# Mutating a minibinder against a betaproteobacterial ATP-binding protein

The starting design is a helical minibinder of 63 residues, modelled against a largely helical surface of an ATP-binding protein from Betaproteobacteria. The target sequence may represent a single domain of that protein.

Target sequence: MNPPEFERFQGNAQDRGVLFYYAGAFSPPVIAAAADSLKTRLATEDASGPAKRKLFSTFVEMAQNILHYAADTPAADGSPPAPHGAIAVGREDDPGSTGHYWIVCRNPVDQAYVERLACKLDAVRAMSLEQIKQSYREQLRNAEHARTDTISRGAGLGLLTIARDACAPLEYSFTPTTDPSGRTTLFYVKACI

Starting design: MFKAFVEFVIEYALNEESKRVAEELKDKDVSFMAALILLRMALSEDEEEIELKKKIAERELNQ

All structures and outcomes here are computed rather than measured, with designs compared by a score of predicted binding.

The binder covers two regions of the target. At the first, F5 and F8 of its helix 1 and L39 of its helix 3 gather around a hydrophobic patch formed by target F56 and V60. Nearby, binder F8, Y12, L14 and L43 surround target R53. At the second region, binder helix 4 lies along the target from Y136 to E144, combining nonpolar contacts with salt bridges.

## Round 1: L43->M

The mutation L43->M, in helix 3, is superior to the starting design by the score. Leucine rests against target R53 and S57, and methionine keeps both partners. Elsewhere, binder E49 gains packing against target R137, while binder M1 leaves target P28. The longer, unbranched side chain may fit this surface more comfortably, although the contacts do not establish a cause. M43 is carried forward.

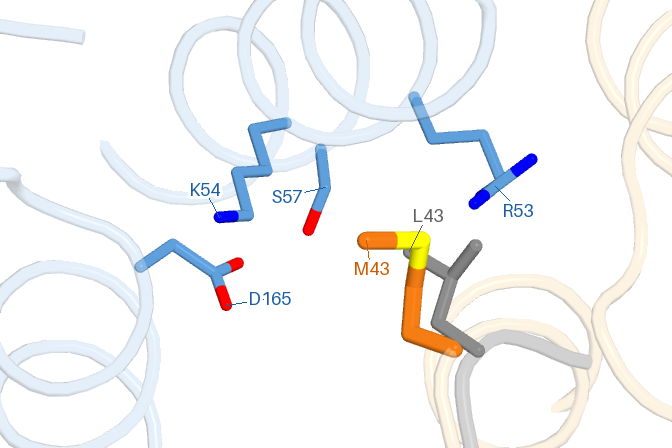
L43->M beside target R53, K54, S57 and D165, with the old side chain in gray, the new one in orange and target residues in blue. Here and below, any dashes link polar atoms that lie close in one sampled model; the discussion ignores those that don't recur across predictions.

## Round 2: F8->L

With F8->L in helix 1, the variant is inferior to the best design so far. The phenylalanine ring spans target K39, R53 and F56, whereas leucine reaches only F56. Lysine and arginine have hydrocarbon stems that can lie against a ring, and losing that packing probably explains the decline. F8 stays.

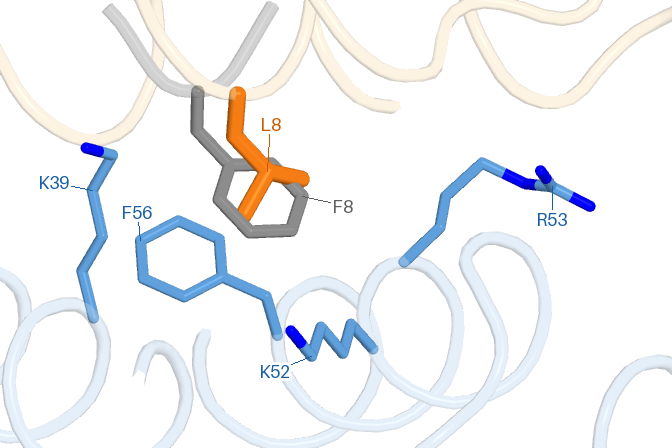
F8->L with target K39, K52, R53 and F56.

## Round 3: L52->K

L52->K, in helix 4, leaves the score about level. Leucine lies against target L140, R141 and E144, and lysine exchanges this packing for a salt bridge to E144. Binder E49 also changes partners, gaining a hydrogen bond to target Y136 but losing its salt bridge to target R164. Gains and losses appear to cancel, and L52 is retained.

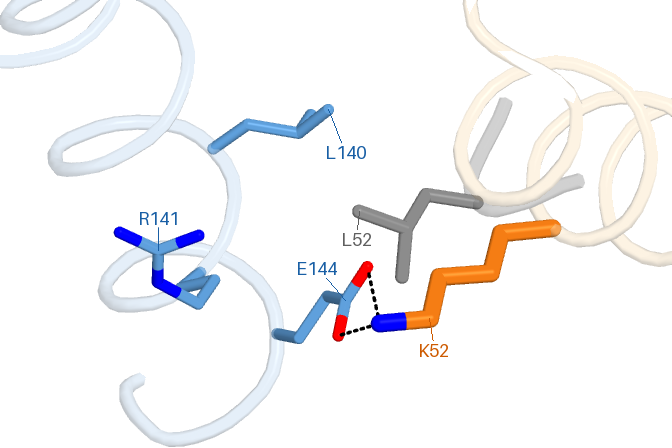
L52->K beside target L140, R141 and E144.

## Round 4: I56->L

Farther along helix 4, I56->L gives a superior design by the score. In the best design so far, isoleucine touches target I151; leucine instead meets target A143 and E144. The two side chains are equal in size, so shape is the likely difference. Leucine branches farther from the backbone and is generally better suited to a helix. L56 is carried forward with M43.

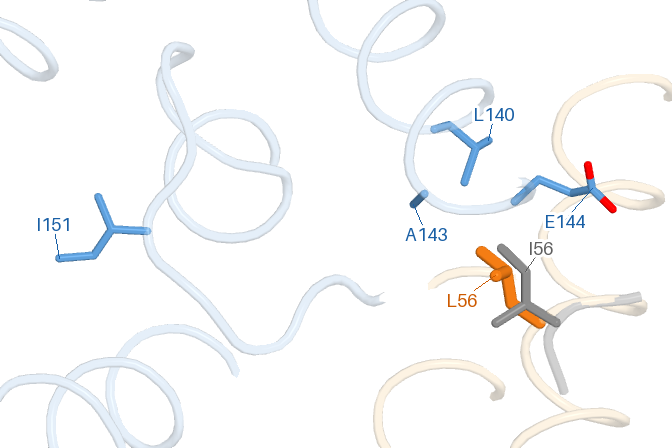
I56->L with target L140, A143, E144 and I151.

## Round 5: M43->D

The score is essentially unchanged by M43->D. Methionine, which now lies against target R53, K54 and S57, gives way to a carboxylate that forms salt bridges with target R53 and R164. The new negative charge also sits close to target D165. That repulsion and the lost packing plausibly offset the two attractions, and methionine remains.

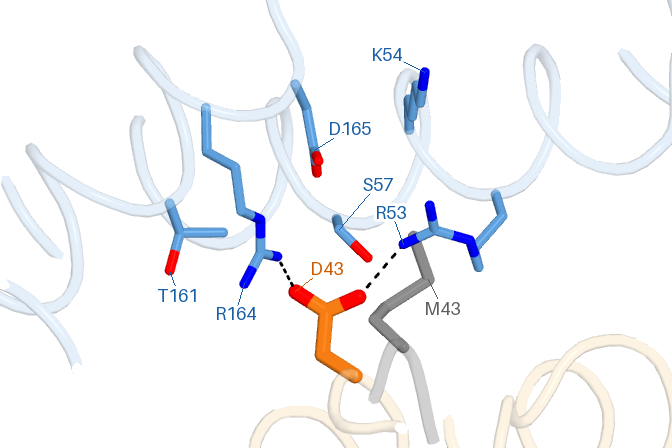
M43->D among target R53, K54, S57, R164 and D165.

## Round 6: L14->W

L14->W, in the loop after helix 1, is far inferior by the score. Both side chains touch target R53, and binder F8 and Y12 even acquire additional contacts, so the contacts do not explain the large drop. One possibility is that the loop accommodates the bulky indole poorly. The design keeps L14.

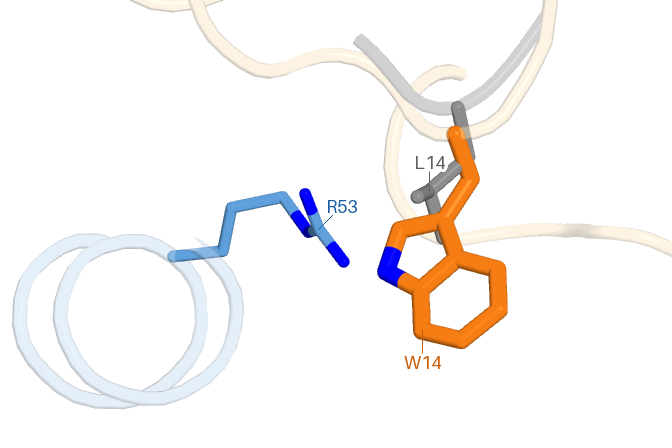
L14->W next to target R53.

## Round 7: I10->E

The helix 1 mutation I10->E is inferior to the best design so far. Neither residue makes a lasting contact with the target, yet the interface shifts elsewhere: binder K53, for example, stops packing against target Y136 and L140. The effect is presumably indirect. Isoleucine may support the binder's own fold in a way that a charged side chain cannot, and it is kept.

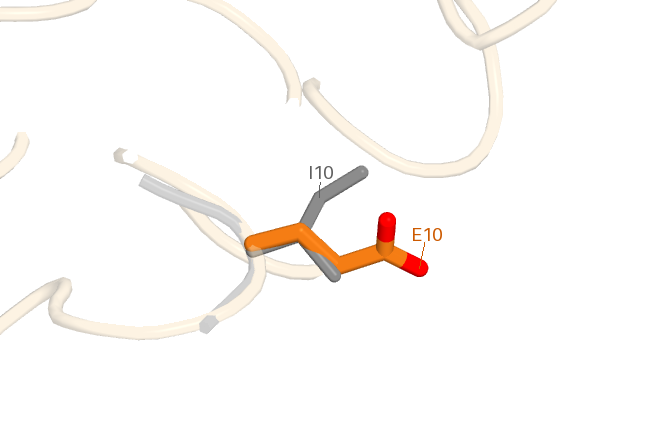
I10->E on the binder, with no target residue near enough to be drawn.

## Round 8: F8->I

By the score, F8->I is an inferior variant. Isoleucine holds on to target K39 and F56 but loses the ring's contact with target R53. Leucine loses the same contact, which suggests that hydrophobicity alone is insufficient here and that the reach or flat face of the ring matters. F8 is retained.

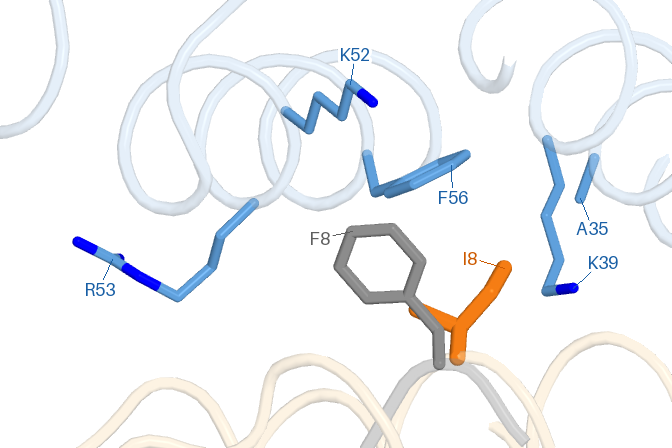
F8->I with target A35, K39, K52, R53 and F56.

## Round 9: F8->Q

F8->Q also proves inferior by the score. Glutamine lies against target K39 and F56 and forms hydrogen bonds to target D36 and K39, while binder E11 gains a salt bridge to K39. Like the two aliphatic replacements, however, it gives up target R53. The added polar contacts apparently cannot make up for the ring, so phenylalanine stays.

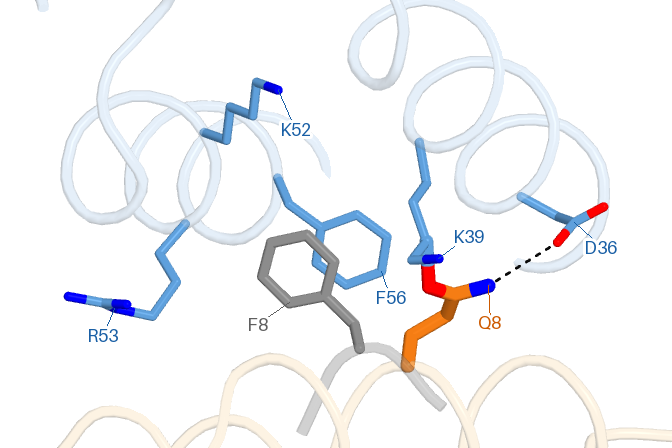
F8->Q beside target D36, K39, K52, R53 and F56.

## Round 10: R59->Y

R59->Y, in helix 4, is on a par with the best design so far. Arginine holds target E144 through a salt bridge and a hydrogen bond to its backbone. Tyrosine surrenders both and leans on target R147 instead. The two arrangements seem to be of similar value, and R59 is left in place.

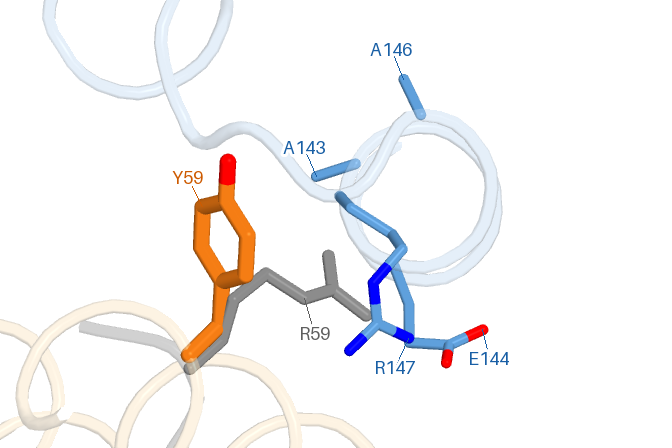
R59->Y with target A143, E144, A146 and R147.

## Round 11: M43->H

The variant carrying M43->H is inferior by the score. Histidine preserves methionine's packing against target R53 and K54, touches target D165, and forms hydrogen bonds to R53 and D165, but it loses target S57. Aspartate loses S57 without a net penalty, so that loss is unlikely to be the whole explanation. Perhaps the rigid ring fits less well than methionine while lacking aspartate's compensating salt bridges. M43 remains.

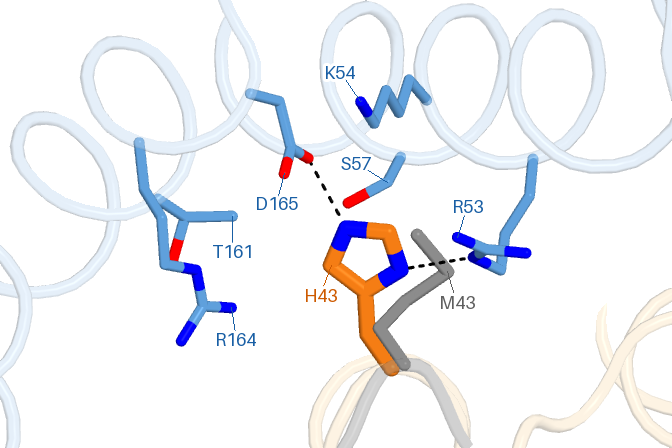
M43->H among target R53, K54, S57, R164 and D165.

## Round 12: F5->Q

In helix 1, F5->Q yields a design inferior to the best so far. Phenylalanine contacts target A35, F56 and V60, of which glutamine retains only F56. Placing an amide against this nonpolar patch probably costs it favorable interactions with water and offers little in return. The mutation is not kept.

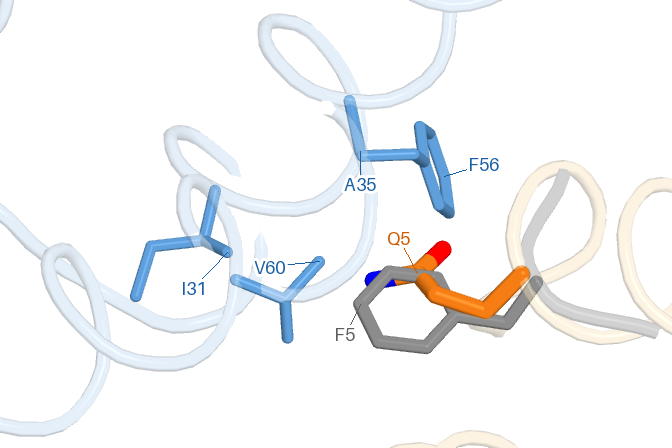
F5->Q with target I31, A35, F56 and V60.

## Round 13: K53->E

The charge reversal K53->E, in helix 4, is superior by the score. Lysine forms a hydrogen bond to target Y136 and lies against Y136 and L140, but its positive charge is close to target R164. Glutamate preserves the hydrogen bond and the L140 contact, though not the packing on Y136. Relief of the repulsion is a likely reason for the gain, and a new salt bridge between binder E60 and target R153 may contribute. E53 joins M43 and L56.

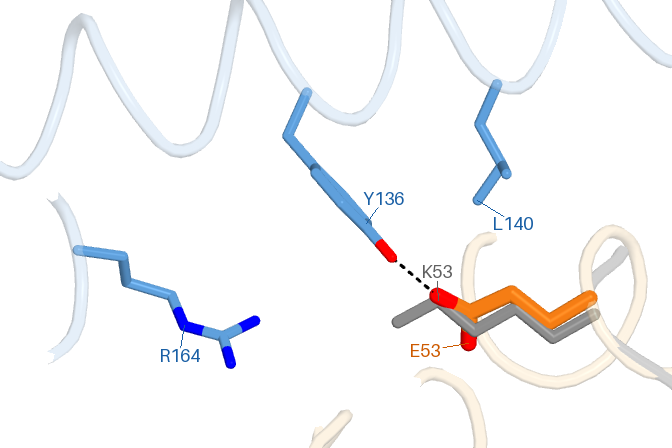
K53->E beside target Y136, L140 and R164.

## Round 14: Y12->N

Y12->N, in helix 1, makes no appreciable difference to the score. Tyrosine touches target K52 and R53, and the smaller asparagine keeps only R53. The ring and its contact with target K52 therefore seem to contribute little. With nothing gained, the design retains Y12.

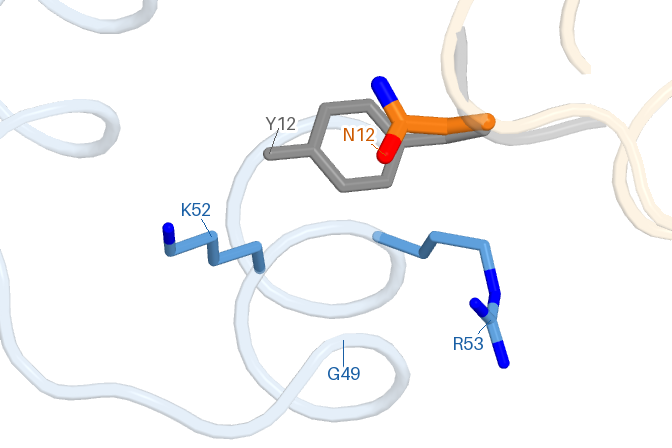
Y12->N with target G49, K52 and R53.

## Round 15: F5->I

With F5->I, the design is superior to the best so far. Isoleucine loses phenylalanine's contact with target A35 but, unlike glutamine, maintains both F56 and V60. No new contact accounts for the improvement. Together, the two replacements suggest that this site favors a nonpolar side chain and that a compact one may fit better than a ring. I5 is kept.

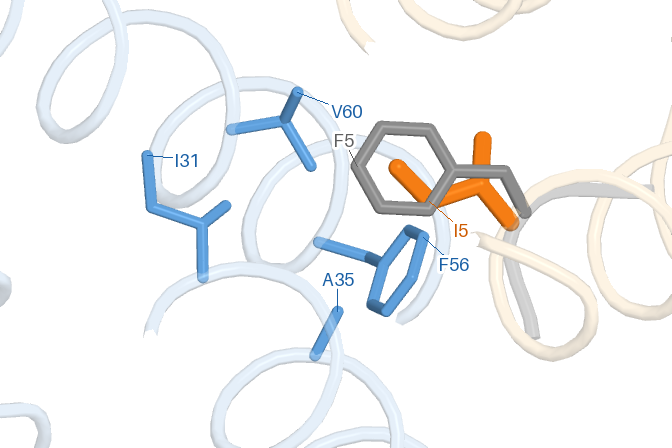
F5->I beside target I31, A35, F56 and V60.

## The design with F5->I/L43->M/K53->E/I56->L

The best design overall carries F5->I/L43->M/K53->E/I56->L. It is far superior to the starting design by the score, and its interface is predicted with confidence.

Final design: MFKAIVEFVIEYALNEESKRVAEELKDKDVSFMAALILLRMAMSEDEEEIELEKKLAERELNQ

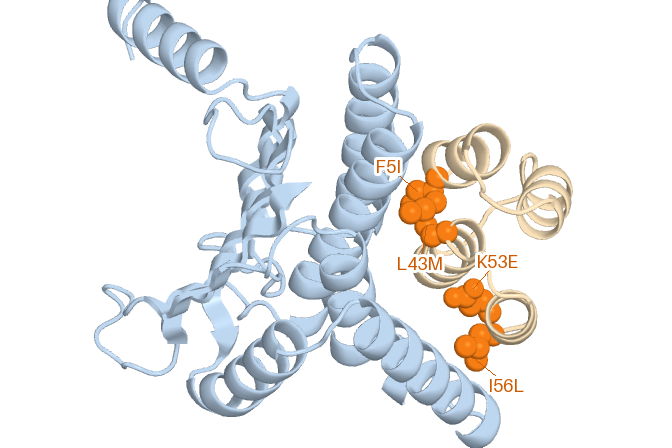
The whole final complex, with the target in pale blue, the binder in pale orange and the side chains that differ from the start as orange spheres.

## What this target wants from a binder

Around target F56 and V60, the predictions favor nonpolar side chains of particular shapes. Binder position 5 does best with the compact isoleucine, while position 8 prefers phenylalanine, which also reaches target K39 and R53. Binder F32 and L39 complete this patch, and binder E7 and R40 form salt bridges with target K39 and E61, although these four positions are untested. At binder position 43, flexible methionine is favored over leucine and histidine, with aspartate a comparable alternative.

Along helix 4, the predictions favor leucine at position 56, against target A143 and E144, and glutamate over lysine at position 53. The acidic binder residues D46, E48 and E49, also untested, complement target R137 and R141. Binder positions 12, 52 and 59 each tolerate the one replacement tried.

For predicted binding, the changes to avoid are removing the ring at binder position 8, placing a polar side chain at position 5, putting a positive charge near target R164, and introducing tryptophan at loop position 14. Binder I10 is also better left hydrophobic than made acidic, even though it has no steady contact with the target.